Student: Which surface of the target does this nanobody cover?

Tutor: It lies across exposed strands and the neighbouring helices of gamma-aminobutyric acid receptor-associated protein-like 1, from Osteoglossocephalai. Hydrophobic patches there are bordered by charged side chains.

Student: Here is the target sequence: MSSQYQRSVPVEVRRAEGERVRAKHPDKIPIIVERAQRSRAPELDKKKYLVPSDLTVGQLCFLIRQRVSLRPEEALFFFVNNSLPPSSSPLSAVYEEHHEEDLFLYMTYSNESVYGA

And here is the starting nanobody: EVQLVESGGGVVQPGGSLRLSCAASGFTHRIVVMYWYRQAAGIERELIASIVLDVLKDYVDSVKGRFTISRDNSENTMYLQMNSLRAEDTGLYYCTASDQIDTPTYPVISERYWGQGTLVTVSS

How should I read the results?

Tutor: Every structure and effect comes from a computational prediction of the interface, not from measurement. Residues are numbered sequentially along each chain, not by an antibody scheme. Each mutant is made from the best design so far and compared with it.

Student: What does Y106R do?

Tutor: It brings a large predicted loss. Tyr106, in the binder's CDR3, rests against the target's Lys48 and Leu50, whereas the arginine mutant cannot be placed reliably. Trading an aromatic ring for a positive charge beside a lysine is a plausible cause.

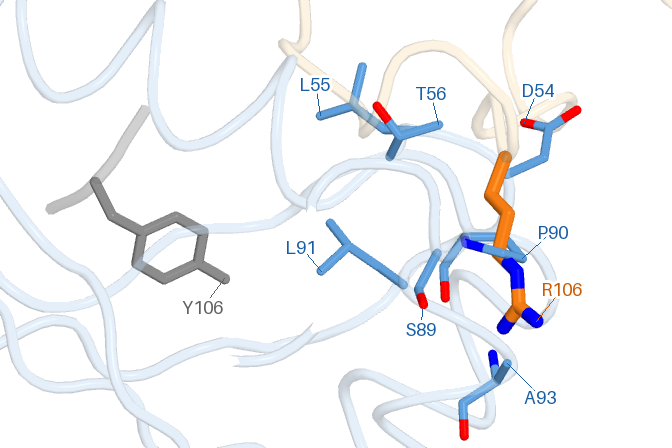
Y106R overlaid on the earlier pose, with the old side chain gray, the new one orange, and target residues including Asp54, Leu55 and Thr56 blue. Each close-up shows one of several predicted models, with close polar atoms joined by dashes; the text follows the consensus of the predictions, so the two can differ.

Student: And Q100M, also in CDR3?

Tutor: The predicted effect is positive, and this becomes the best design so far. Both glutamine and methionine only graze the target's Arg67, so the contacts do not explain the gain.

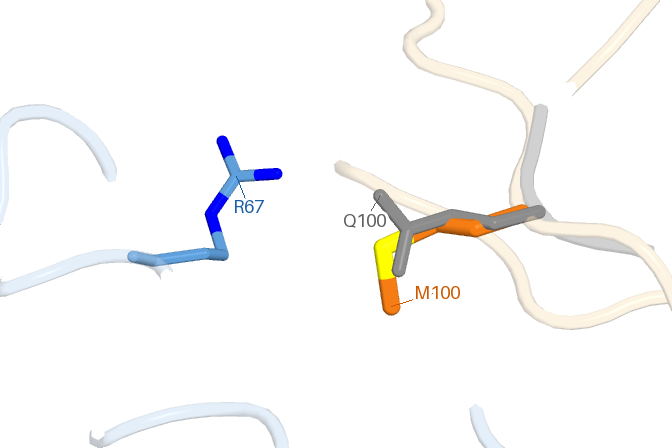
Q100M beside target Arg67.

Student: What about V55I in CDR2?

Tutor: The modelled interaction is essentially unchanged, so valine stays. Either side chain leans on Phe62 in a target helix, and the extra carbon seems to add nothing.

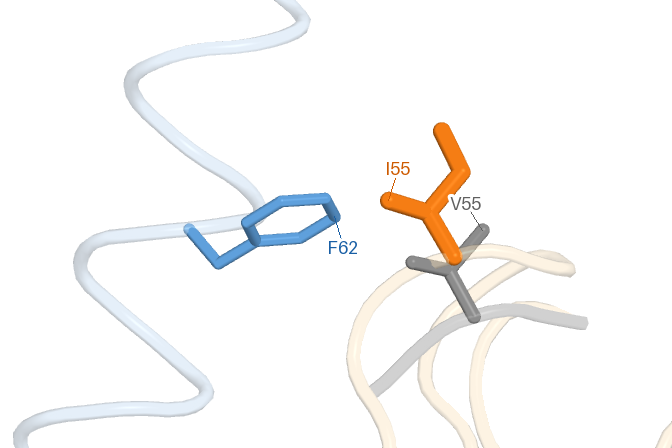
V55I beside target Phe62.

Student: How does S110D fare?

Tutor: It is predicted to destabilize the complex greatly. Ser110 in CDR3 brushes the target's Lys28 and Pro52, while aspartate brushes only Lys28. Elsewhere, binder Tyr37 gains a hydrogen bond to target Asp54, binder Tyr106 meets target Val21, and binder Glu111 is no longer close to the like charge of target Asp27. Those shifts look helpful, leaving the loss unexplained.

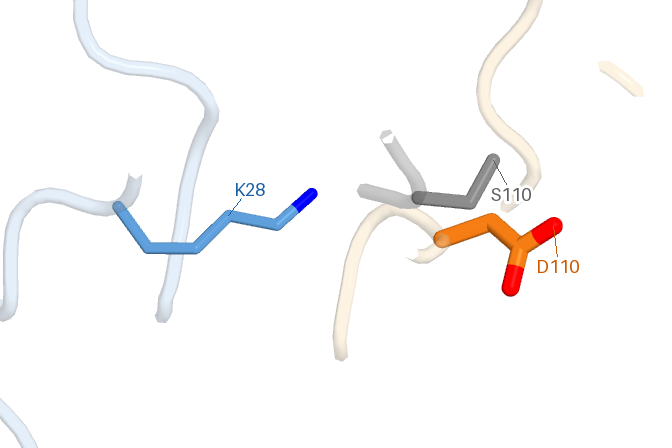
S110D beside target Lys28.

Student: What happens with Y106F?

Tutor: The modelled interaction gets weaker. In the best design so far, the tyrosine contacts the target's Lys48, Tyr49 and Leu50, and phenylalanine loses Tyr49. The hydroxyl may help seat the ring.

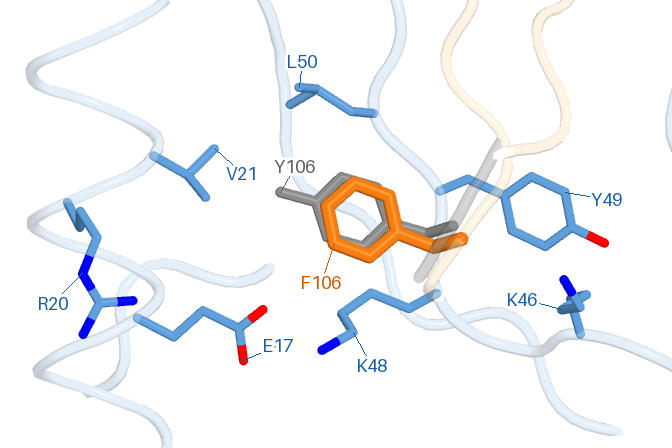
Y106F among target residues including Lys48, Tyr49 and Leu50.

Student: And V108D together with I109W?

Tutor: The predicted loss is large, and no dependable pose emerges. Binder Val108 normally sits against target Lys28 and Leu50. Binder Ile109 pairs its backbone with that of target Leu50, hydrogen-bonds to Lys28, and contacts Val51 and Pro52. Added charge or bulk could disrupt this strand-like pairing, but neither mutation is isolated.

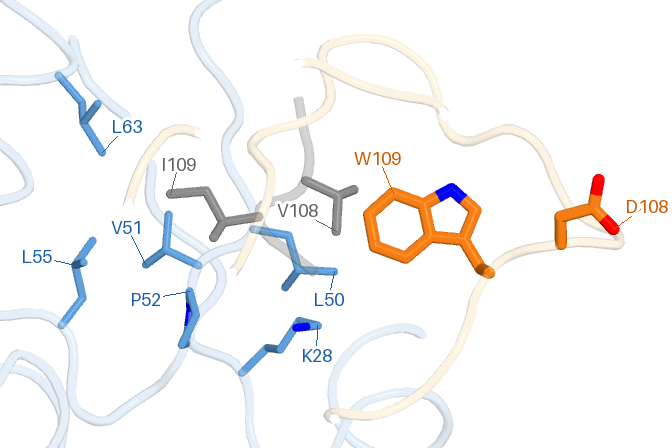
V108D and I109W overlaid on the earlier pose, with target residues including Lys28, Leu50, Val51 and Pro52.

Student: What does Y35V do in CDR1?

Tutor: Its predicted effect is negative. The tyrosine lightly touches the target's Leu55 and Gln59, while valine makes no consistent contact. The ring may fill space at the interface or support the binder's own loops.

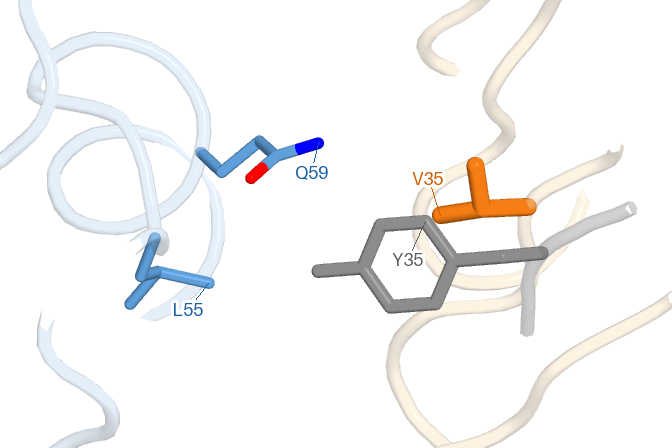
Y35V with target Leu55 and Gln59.

Student: How about V32I with Y106H?

Tutor: The modelled interaction gets much weaker. Position 32 in CDR1 keeps its contact with target Leu63. Histidine retains target Lys48 but loses Tyr49 and Leu50, and binder Val108 parts from target Lys28. That suggests the smaller ring is at fault, though V32I could contribute.

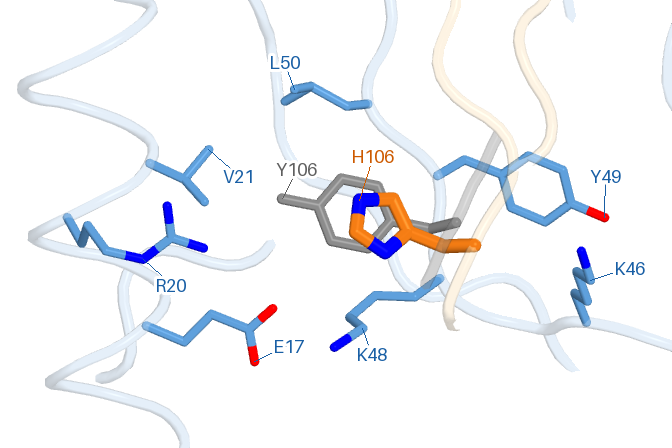
Y106H among target residues including Lys48, Tyr49 and Leu50.

Student: And Y106W with E111Y?

Tutor: Together they give a large predicted loss. Tryptophan keeps the tyrosine's partners, adds the target's Val21, Pro30 and Phe104, and hydrogen-bonds to Glu17. Binder position 111 leaves target Asp27 and merely skims Lys28.

The loop also rearranges. Binder Asp102 gains a salt bridge to target Lys46, but binder Thr103 loses its backbone hydrogen bond to that lysine. Binder Pro107 shifts from target Tyr49 to Lys48 and loses its backbone pairing with Leu50. Those lost bonds may outweigh the added packing, though this mutant cannot show which mutation is responsible.

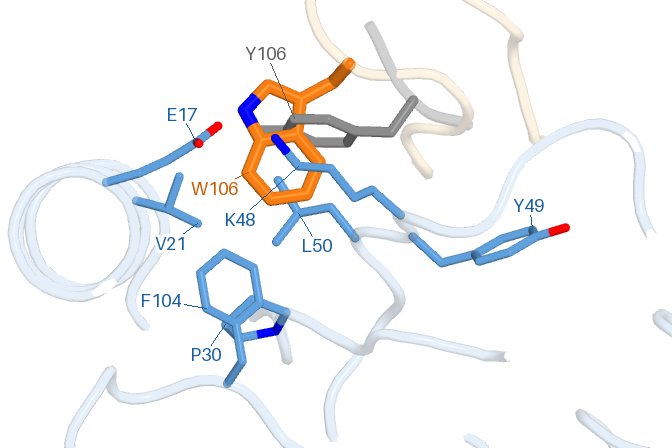
Y106W with target residues including Glu17, Val21, Pro30 and Phe104.

Student: What comes of T103W?

Tutor: The predicted effect is strongly negative. Thr103 in CDR3 makes that backbone hydrogen bond to target Lys46, and with tryptophan the binder's placement becomes uncertain. Perhaps the loop cannot hold its shape around so bulky a residue.

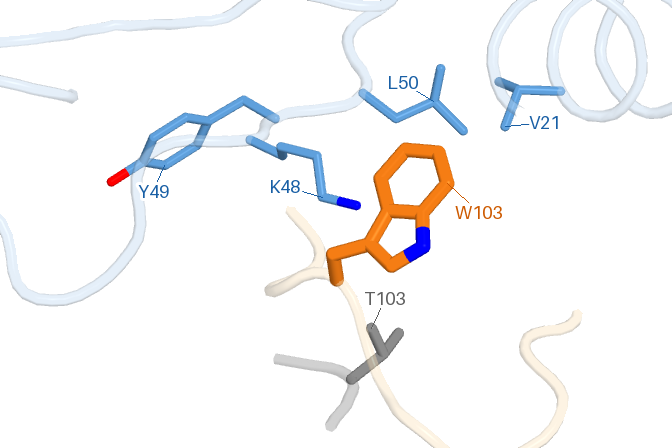
T103W overlaid on the earlier pose, with target Val21, Lys48, Tyr49 and Leu50.

Student: What about V55E with T105D?

Tutor: The pair is predicted to stabilize the complex, and both join Q100M in the best design so far. Glutamate lies against target Phe62 as valine did, while position 105 in CDR3 swaps a glancing contact with target Lys46 for one with Lys48. Binder Leu53 now reaches target Leu63, and binder Met100 settles against target Arg67. Negative charge may suit the nearby lysines, but neither mutation can take the credit alone.

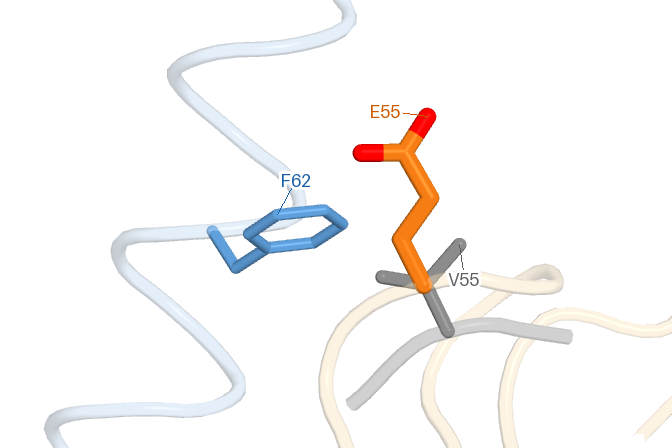
V55E beside target Phe62.

Student: What does Y106W do by itself on this design?

Tutor: The predicted effect is about neutral, so tyrosine stays. Beyond the target's Lys48 and Leu50, tryptophan reaches Glu17, Val21, Pro30, Tyr49 and Phe104, while binder Met100 loses its packing against target Arg67. Broader contact need not bring a gain. This also casts suspicion on E111Y in the earlier pair, although the background now differs.

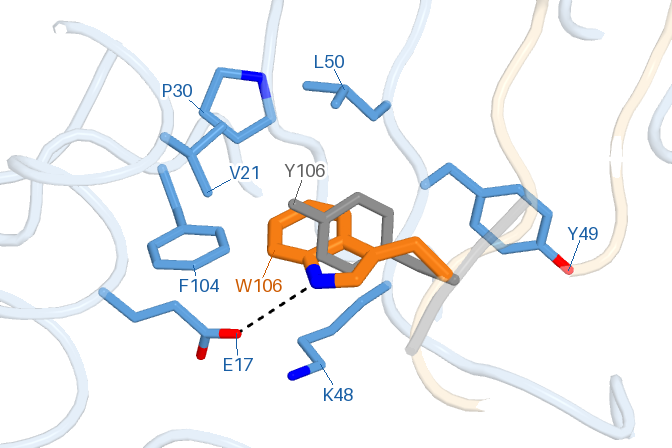
Y106W with target residues including Val21, Lys48, Leu50 and Phe104.

Student: And V33I in CDR1?

Tutor: There is no appreciable predicted change, and it is not kept. Valine grazes the target's Leu55, Gln59 and Leu63, whereas isoleucine sits more firmly on Leu63 alone, which may be an even trade.

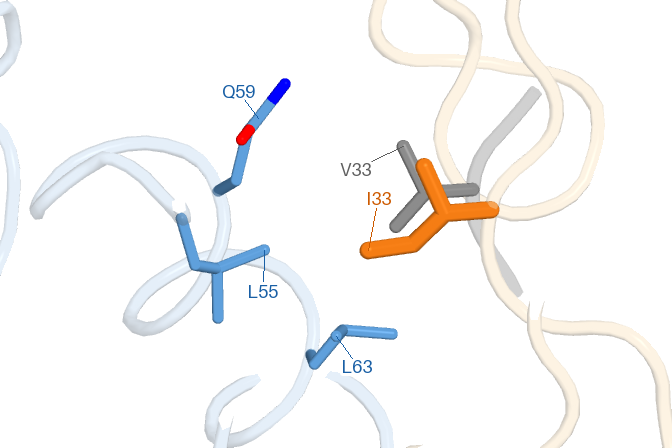
V33I with target Leu55, Gln59 and Leu63.

Student: How does S98R turn out?

Tutor: It gives a predicted gain and is carried forward. Ser98 in CDR3 has no lasting contact with the target, but arginine reaches Pro52 and forms a salt bridge with Asp54 there. These apparently outweigh the nearby positive charge of target Lys28.

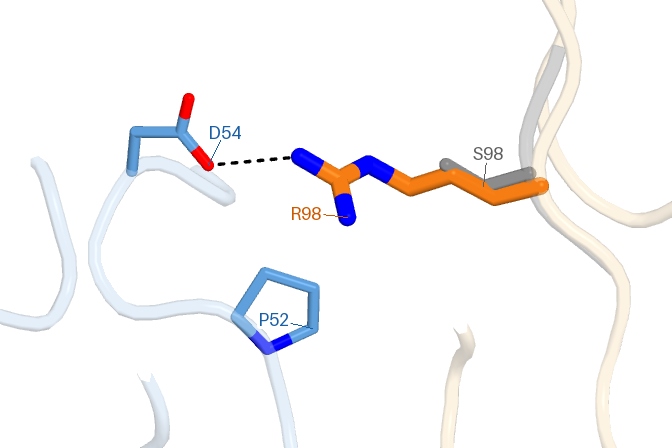
S98R with target Pro52 and Asp54.

Student: What does P107V do?

Tutor: The modelled interaction gets stronger, so it is kept. Valine preserves the proline's contacts with target Lys46 and Tyr49 and its backbone pairing with Leu50. It adds contact with target Arg67 and a backbone hydrogen bond to Lys48. Unlike proline, valine has an amide hydrogen to donate, which probably extends the strand pairing. Binder Met100 also meets target Leu63, and binder Asp105 forms a salt bridge with target Lys48, though it nears the like-charged Glu17.

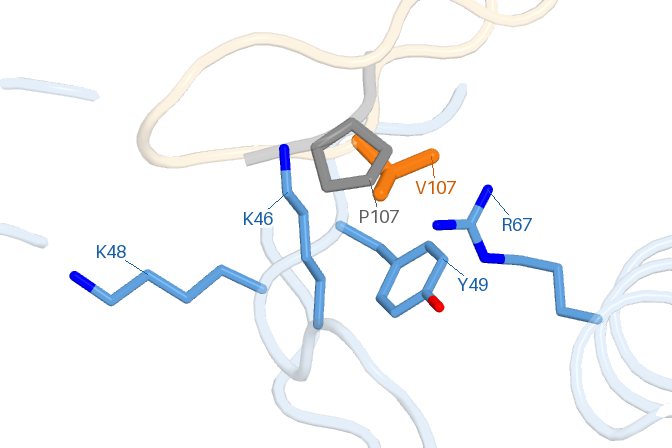
P107V with target Lys46, Lys48, Tyr49 and Arg67.

Student: Which design is best overall?

Tutor: The one carrying V55E, S98R, Q100M, T105D and P107V, with a large predicted gain over the start and a confidently modelled interface. Its sequence is: EVQLVESGGGVVQPGGSLRLSCAASGFTHRIVVMYWYRQAAGIERELIASIVLDELKDYVDSVKGRFTISRDNSENTMYLQMNSLRAEDTGLYYCTARDMIDTPDYVVISERYWGQGTLVTVSS

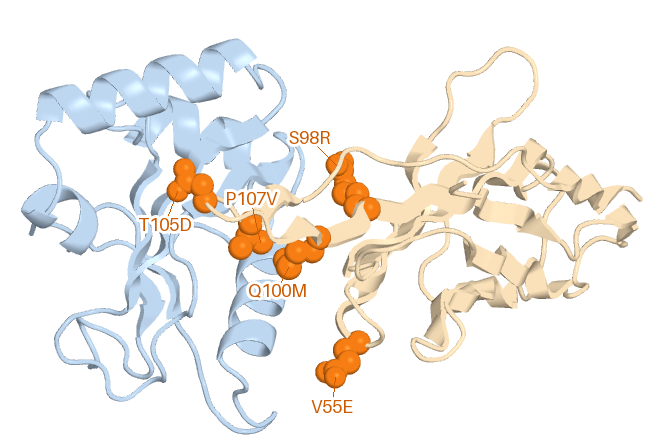
The whole final complex, with the target pale blue, the binder pale orange and side chains that differ from the start as orange spheres.

Student: So what does this target want from a binder?

Tutor: The predictions favor a CDR3 that pairs like a strand with target Lys48 and Leu50, using compact hydrophobic residues at binder positions 107 to 109. At 106 they favor a large aromatic ring with a polar group. Tyrosine, which hydrogen-bonds to target Glu17 in the final model, and tryptophan do about equally well.

Around that core, they favor complementary charges: binder Arg98 and Arg112 at target Asp54, binder Asp102 at target Arg67, and binder Asp105 and Glu111 at target Lys48 and Lys28, respectively. The target helix bearing Phe62 and Leu63 is covered mainly by hydrophobic side chains, including binder Val32, Val52, Leu53, Leu56 and Met100.

They disfavor arginine or phenylalanine at binder position 106, tryptophan at 103, aspartate at 110 and valine at 35. V108D with I109W, V32I with Y106H, and Y106W with E111Y are disfavored as pairs.